Client: The target is a 2Fe-2S ferredoxin-type domain-containing protein from Spirochaetota: MIIDITVNNVLKQVQARSGDRLVDILRDELGLSSLQPDCRCGKCGRCFVFMDSRLVHSCLVPAFKAKGSTIGTYESIAESADAREILFAFEKAQCVPCAFCKTSKVMAVADLLARNPLPGKEEILDQLDMVSCSCSDPATLVDAVGIAAEMRNKRKFNRADK

The starting antibody Fv, numbered sequentially along each chain, is: VH: EVKLEESGGGLVQPGGSMKLSCVASGITFSENILSWVRQSPEKGLEWVAEIRTKTNNYATHYAASVKGRFTISRDDSKSSVYLQMNNLRPEDTGIYYCTTESLRKPGMNYWGQGTSLTVSS VL: DIVLTQSPASLAVSLGQRATISCRASESRGFSSTIFINWFQQRPGQPPKLLIYATDILQSGVPARFSGSGSGTDFSLNIHPMEEDDTAMYFCQQESAFTRTFGGGTKLEIK

The two are predicted to dock like this:
Amino acid sequence: MIIDITVNNVLKQVQARSGDRLVDILRDELGLSSLQPDCRCGKCGRCFVFMDSRLVHSCLVPAFKAKGSTIGTYESIAESADAREILFAFEKAQCVPCAFCKTSKVMAVADLLARNPLPGKEEILDQLDMVSCSCSDPATLVDAVGIAAEMRNKRKFNRADK
Amino acid sequence: EVKLEESGGGLVQPGGSMKLSCVASGITFSENILSWVRQSPEKGLEWVAEIRTKTNNYATHYAASVKGRFTISRDDSKSSVYLQMNNLRPEDTGIYYCTTESLRKPGMNYWGQGTSLTVSS
Amino acid sequence: DIVLTQSPASLAVSLGQRATISCRASESRGFSSTIFINWFQQRPGQPPKLLIYATDILQSGVPARFSGSGSGTDFSLNIHPMEEDDTAMYFCQQESAFTRTFGGGTKLEIK
Repeated sequence: MIIDITVNNVLKQVQARSGDRLVDILRDELGLSSLQPDCRCGKCGRCFVFMDSRLVHSCLVPAFKAKGSTIGTYESIAESADAREILFAFEKAQCVPCAFCKTSKVMAVADLLARNPLPGKEEILDQLDMVSCSCSDPATLVDAVGIAAEMRNKRKFNRADK
Repeated sequence: EVKLEESGGGLVQPGGSMKLSCVASGITFSENILSWVRQSPEKGLEWVAEIRTKTNNYATHYAASVKGRFTISRDDSKSSVYLQMNNLRPEDTGIYYCTTESLRKPGMNYWGQGTSLTVSS
Repeated sequence: DIVLTQSPASLAVSLGQRATISCRASESRGFSSTIFINWFQQRPGQPPKLLIYATDILQSGVPARFSGSGSGTDFSLNIHPMEEDDTAMYFCQQESAFTRTFGGGTKLEIK
């Protein structure tokens, strides 16, 4: 089956076979190397994408279900102001993600801040529980998200007014 | 208004010791990272040490050139940060600035006027 | 330890023209960590003042004629248009989780 998907703002036509998962198409057919599936059961966060603006585990999405959807991967998010602010916040709070969880944590934080620009401690920790990695202390993760939120709010508020 | 006042500088012989102090006002001291930065004509600006907040268990970090000789500490009840300097060398000569920055509000960075240290025989 | 090399060491710029100061890091941090550069201005007899943090974010109260850019190991500070009050020393600083290092400084003058 040939399906149309918009990946990082570029329309693509791909062959979707009955056993194919979205992550496999994105990584193997389209060369999106930020996707590093590990668990393939929705626990590690290493296959996160935005599908129609919702954070999903692309390893759990059958390829044919992506027909007509808009997909955002880390490759496109990494160049955004949001991602730069999140990465800076991780440095500042001394909770820099390891190589295995960096993309997962950046994607999870970006999703959270897009939905709630002023998240509370419980929301932050609940969101980051979607990422199977213990390389950072919970208190420093809360600080990092708070720093990123402050930077994002300042950028958007300064555009509007004082 | 934020104000940082350093004290304790002066003239000291090589091998001697000196303790610098910095008192801060106009900030929420406990939420700020405190640092010492020194300046000399020969080396320009050189970061010396930092001490983090309670969230990081007051973790300390040092430049390689001072590690083992200098100790940074803080007393949040007195809004003060300290630099104990032992086994001083002539290359430690310079102006020592106390600096602070907010952990949660990037860009809120403040410097004192500095205190002069001269290590000379 | 990341060594920052600033160039030029001294720069003279006519009023209204563009001044560009370069800062180069001795190594890239790779996938796990990104180099972020802060820029400081120091006028004679004064402590340094933060102009730009996180490579390209302008500090509150700093005129928009200052801008920062760069990625990887190559970074720059731009001043346009150059004004009389911009005569000062300029320092880049790398900020990482555990260490901070400064560039050697650039003296900027009106000419």

Consultant: All structures and binding outcomes here are computed predictions, not measurements.

Client: Up, down or flat: predicted binding after VH R104K with VL F31R/A54L?

Consultant: Far down, and no reliable pose emerges. In the starting design, VH Arg104 forms a salt bridge with target Asp143, VL Phe31 rests against target Ala99 and Lys102, and VL Ala54 contacts target Arg84 and Phe88. Arginine near Lys102 could be repelled, or leucine could crowd the interface, but the three mutations cannot be separated.

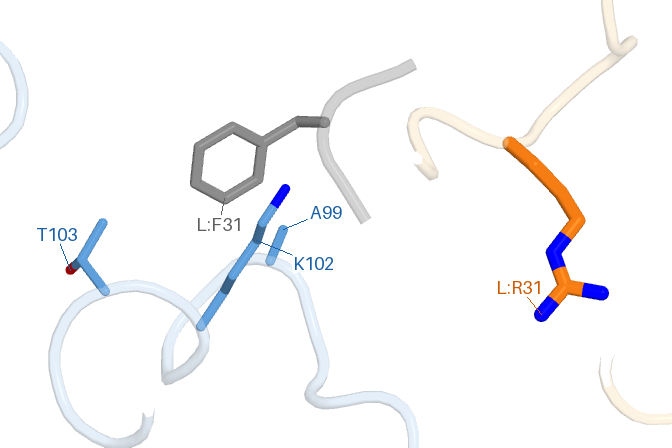
VL F31R overlaid on the earlier pose near target Ala99, Lys102 and Thr103, with the old side chain gray, the new orange and target residues blue. The close-ups each come from a single predicted structure, whose polar contacts are dashed; only those that persist from model to model count as bonds in the text.

Client: Is VH R52L expected to keep, gain or lose binding?

Consultant: It is likely to lose a great deal. Arg52, in CDR-H2, hydrogen-bonds to the backbone of target Lys92 and lies against Gln94. Leucine cannot donate that side-chain bond, which may explain why no dependable pose is found.

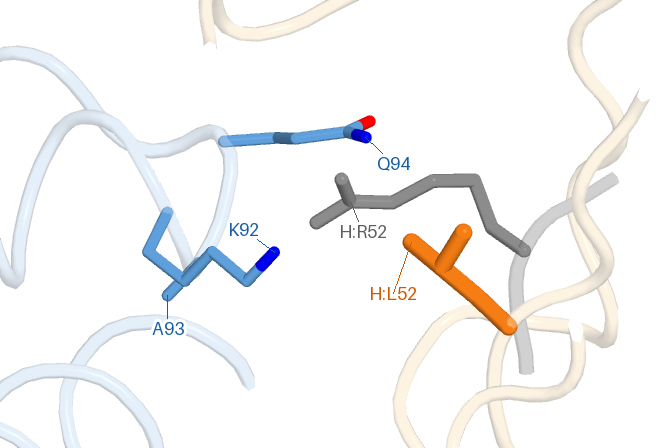
VH R52L beside target Lys92, Ala93 and Gln94.

Client: Say whether VL I57G hurts or helps modelled binding.

Consultant: It hurts badly, leaving the pose uncertain. Ile57, in CDR-L2, only grazes target Met151, too little to explain the loss. Glycine may loosen the loop.

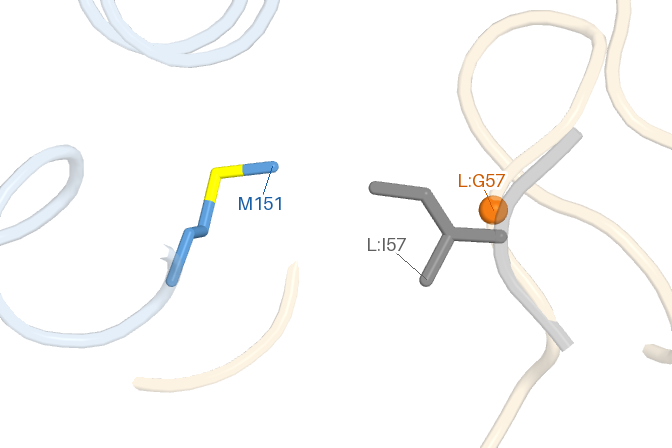
VL I57G overlaid on the earlier pose near target Met151.

Client: What is the predicted net effect of VL F98K?

Consultant: A large loss of binding, again without a trustworthy pose. Phe98, in CDR-L3, just brushes target Gln94, so contacts say little. Perhaps the ring supports the loop, or a positive charge is unwelcome there. The starting design remains the baseline.

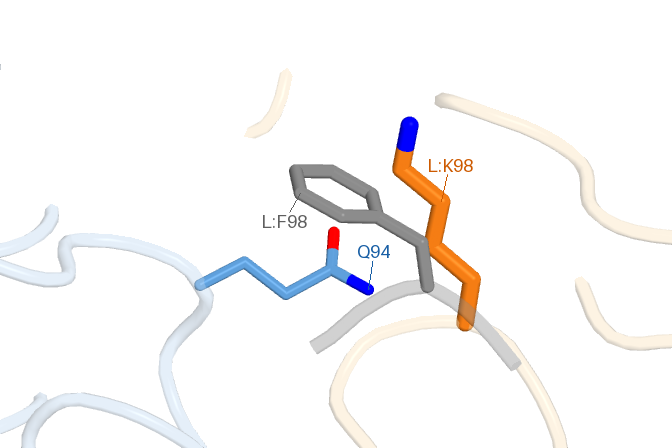
VL F98K near target Gln94.

Client: Which direction does computed binding move with VH P106L?

Consultant: Sharply upward. Pro106, in CDR-H3, sits against target Phe88, Ile147 and Met151. Leucine gives up Phe88, keeps the other two and reaches Lys92 and Glu150, adding a backbone hydrogen bond to Glu150. It probably fills this largely hydrophobic patch better, while freeing a backbone NH that proline lacks. VL Ile57 also settles against target Lys154. This candidate becomes the baseline.

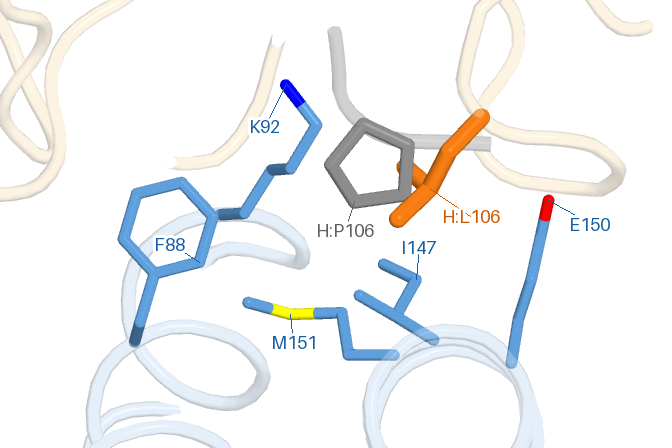
VH P106L among target Phe88, Lys92, Ile147, Glu150 and Met151.

Client: And predicted binding after VL S96P: up, down or flat?

Consultant: Flat. Ser96, in CDR-L3, hardly meets target Glu91, whereas proline nestles against Phe88, Glu91 and Lys92. However, neighboring VL Ala97 loses its backbone hydrogen bonds to target Glu91 and Gln94, so the changes may cancel. The baseline keeps serine.

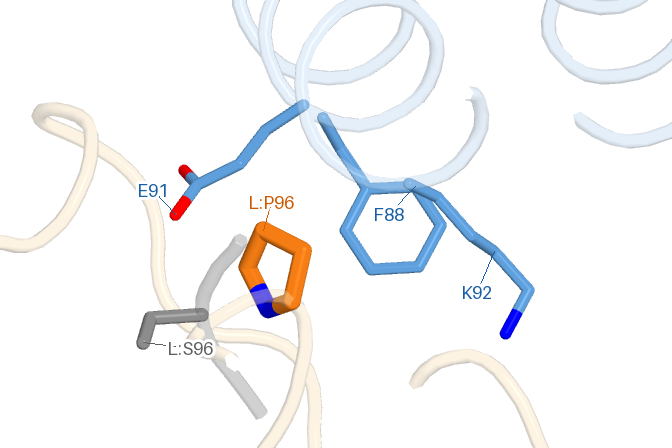
VL S96P beside target Phe88, Glu91 and Lys92.

Client: Should VL T34V/S96P/R100K keep, gain or lose binding in the predictions?

Consultant: It is likely to gain binding. Thr34, in CDR-L1, only skims target Arg84, while the nonpolar valine packs against Arg84 and Phe88. Pro96 makes the same contacts as before. Arg100 sits near the like-charged target Lys92, whereas Lys100 has no lasting target contact, possibly easing repulsion. Since S96P alone is neutral, the gain presumably needs one or both of the others. All three enter the baseline.

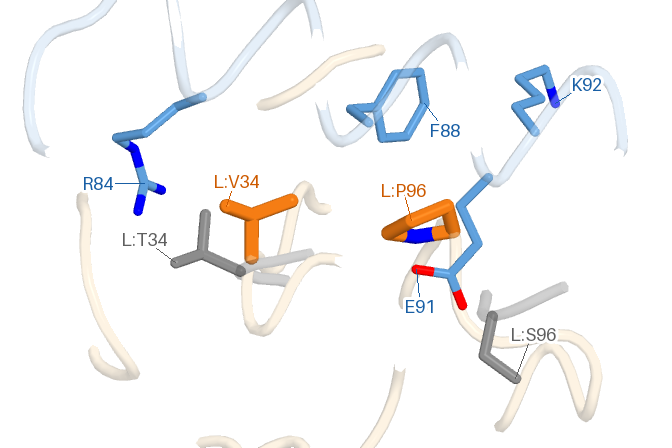
VL S96P and T34V with target Arg84, Phe88, Glu91 and Lys92.

Client: Does VH R52I hurt or help predicted binding?

Consultant: It hurts greatly. In this baseline, Arg52 hydrogen-bonds to both target Gln94 and the Lys92 backbone, while isoleucine merely brushes Gln94. Nearby, VH Asn56 loses its bond to the target Ala93 backbone, and VH Thr55 leaves target Ala139. Both hydrophobic replacements suggest that this position needs arginine's reach and hydrogen-bond donors.

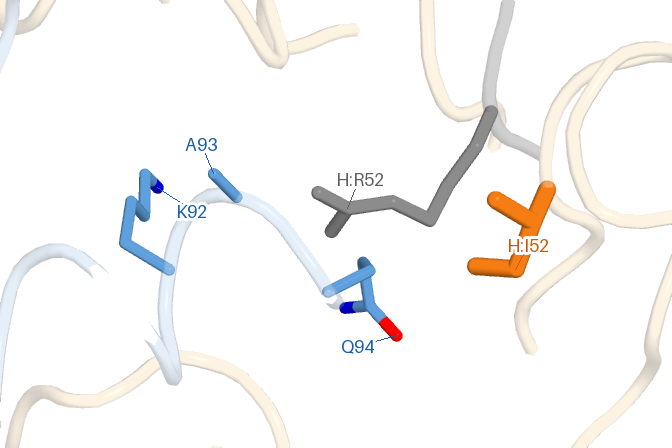
VH R52I beside target Lys92, Ala93 and Gln94.

Client: What net effect on binding is expected from VL F98Y?

Consultant: Essentially none, so phenylalanine stays. Neither ring touches the target consistently, and a hydrogen bond gained between VL Tyr53 and target Lys154 brings no evident benefit. Tolerating tyrosine but not lysine fits a structural role for the ring.

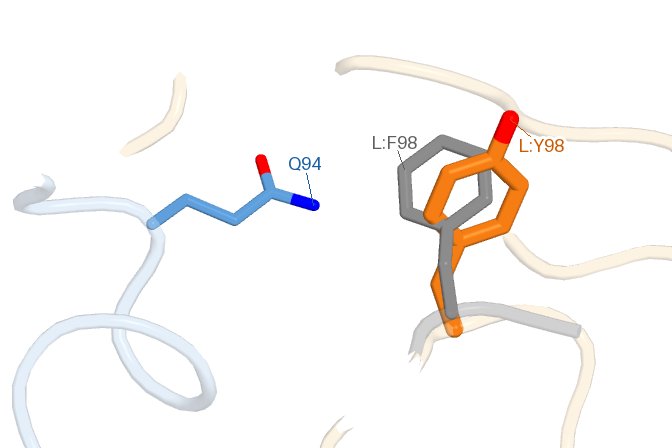
VL F98Y near target Gln94.

Client: Which way does modelled binding go with VH N56L and VL V34Q/I35W?

Consultant: Steeply downward. Leucine loses Asn56's hydrogen bond to the target Ala93 backbone and makes only glancing contacts. Gln34 keeps target Arg84 but loses Phe88, and Trp35 finds no steady partner where isoleucine grazes Arg84. A new salt bridge from VL Arg29 to target Glu91 does not compensate. The lost bond and packing are plausible causes, but no mutation is isolated.

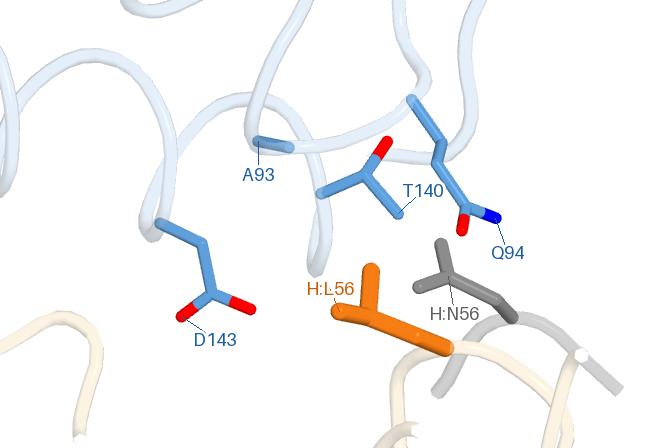
VH N56L near target Ala93, Gln94, Thr140 and Asp143.

Client: Up, down or flat for computed binding with VL F31Q?

Consultant: Flat. Phe31, in CDR-L1, now lies against target Leu87, Val96, Pro97 and Lys102, and glutamine holds none of these. The contacts do not explain that tolerance, but this patch apparently contributes little. The baseline retains phenylalanine.

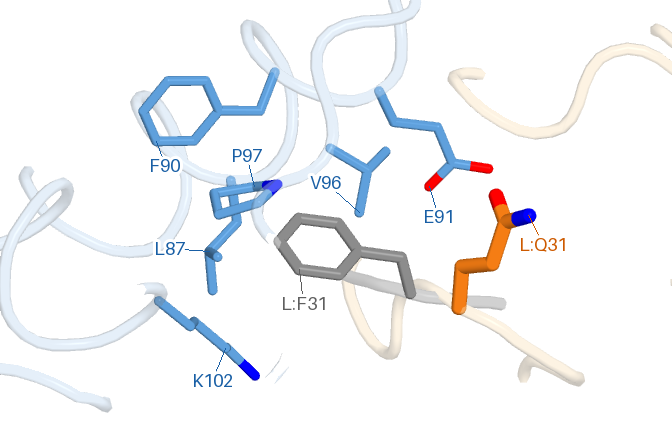
VL F31Q with target Leu87, Phe90, Glu91, Val96, Pro97 and Lys102.

Client: Is VL G30S predicted to keep, gain or lose binding?

Consultant: It is likely to keep it. Glycine and serine both just graze target Glu91, so the hydroxyl seems to add little. The bond from VL Tyr53 to target Lys154 reappears, again without benefit. Glycine stays.

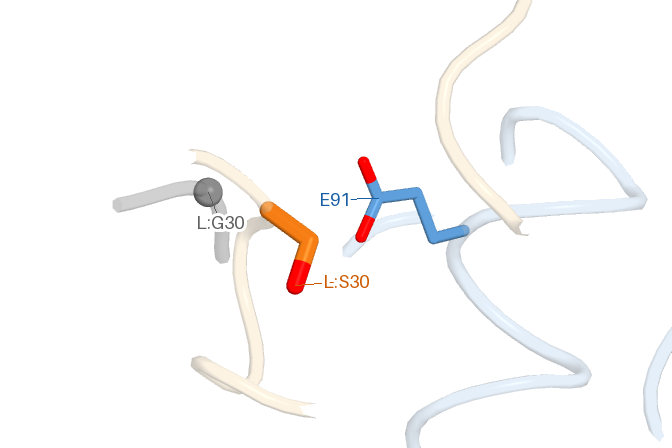
VL G30S near target Glu91.

Client: Say whether VH E101D is expected to hurt or help binding.

Consultant: Neither. Both acids form a salt bridge from CDR-H3 to target Lys92, suggesting that the flexible lysine accommodates the shorter side chain. The baseline keeps glutamate.

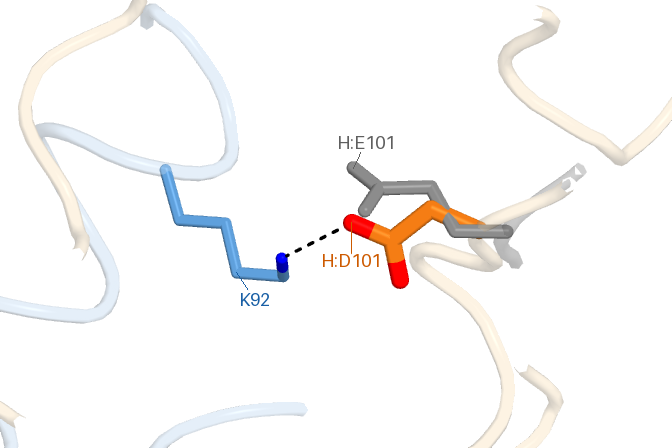
VH E101D beside target Lys92.

Client: What is the modelled net effect of VH L106F with VL R29D/P96S?

Consultant: A large loss of binding. Phe106 keeps target Ile147 and Met151 but loses leucine's contacts with Lys92 and Glu150, including the backbone bond. Ser96 gives up proline's packing, and neither residue at VL 29 holds a target contact. A poorly fitting ring is a reasonable suspect, though the three mutations cannot be judged individually.

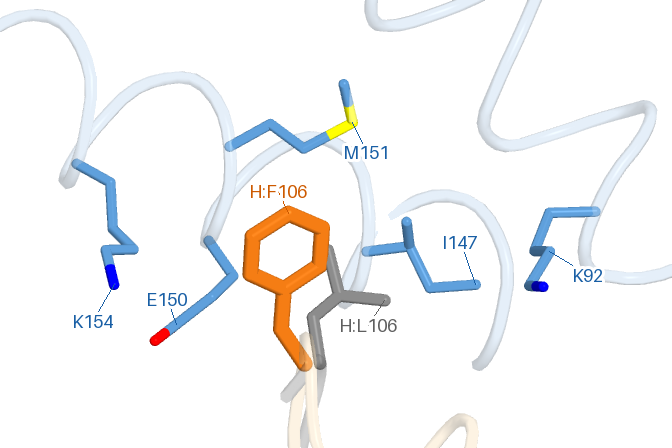
VH L106F among target Lys92, Ile147, Glu150, Met151 and Lys154.

Client: Which design is best overall?

Consultant: The one carrying VH P106L and VL T34V/S96P/R100K. It has a confidently modelled interface and is predicted to bind far better than the start: VH: EVKLEESGGGLVQPGGSMKLSCVASGITFSENILSWVRQSPEKGLEWVAEIRTKTNNYATHYAASVKGRFTISRDDSKSSVYLQMNNLRPEDTGIYYCTTESLRKLGMNYWGQGTSLTVSS VL: DIVLTQSPASLAVSLGQRATISCRASESRGFSSVIFINWFQQRPGQPPKLLIYATDILQSGVPARFSGSGSGTDFSLNIHPMEEDDTAMYFCQQEPAFTKTFGGGTKLEIK

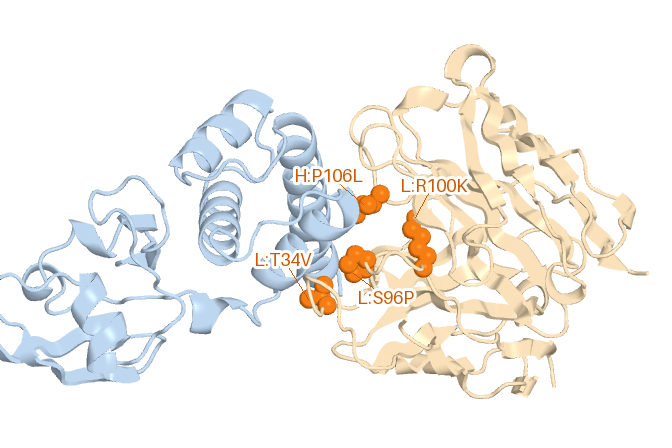
The final complex, with the target pale blue, the binder pale orange and side chains that differ from the start as orange spheres.

Client: What does this target want from a binder?

Consultant: The predictions favor leucine at VH 106 against target Ile147, Glu150 and Met151, and arginine at VH 52 bonding to target Gln94 and the Lys92 backbone. Acids at VH 101 and VL 95 pair with target Lys92, and either glutamate or aspartate serves at VH 101. Around target Phe88, the favored design has nonpolar VL Val34, Phe36 and Pro96, although their individual benefit is unproven. VL 30 and 31 tolerate the polar replacements tried.

Avoid leucine or isoleucine at VH 52, glycine at VL 57 and lysine at VL 98, where either phenylalanine or tyrosine fits. Treat phenylalanine at VH 106 and the loss of VH Asn56 with caution, since both are seen only in unfavorable combinations.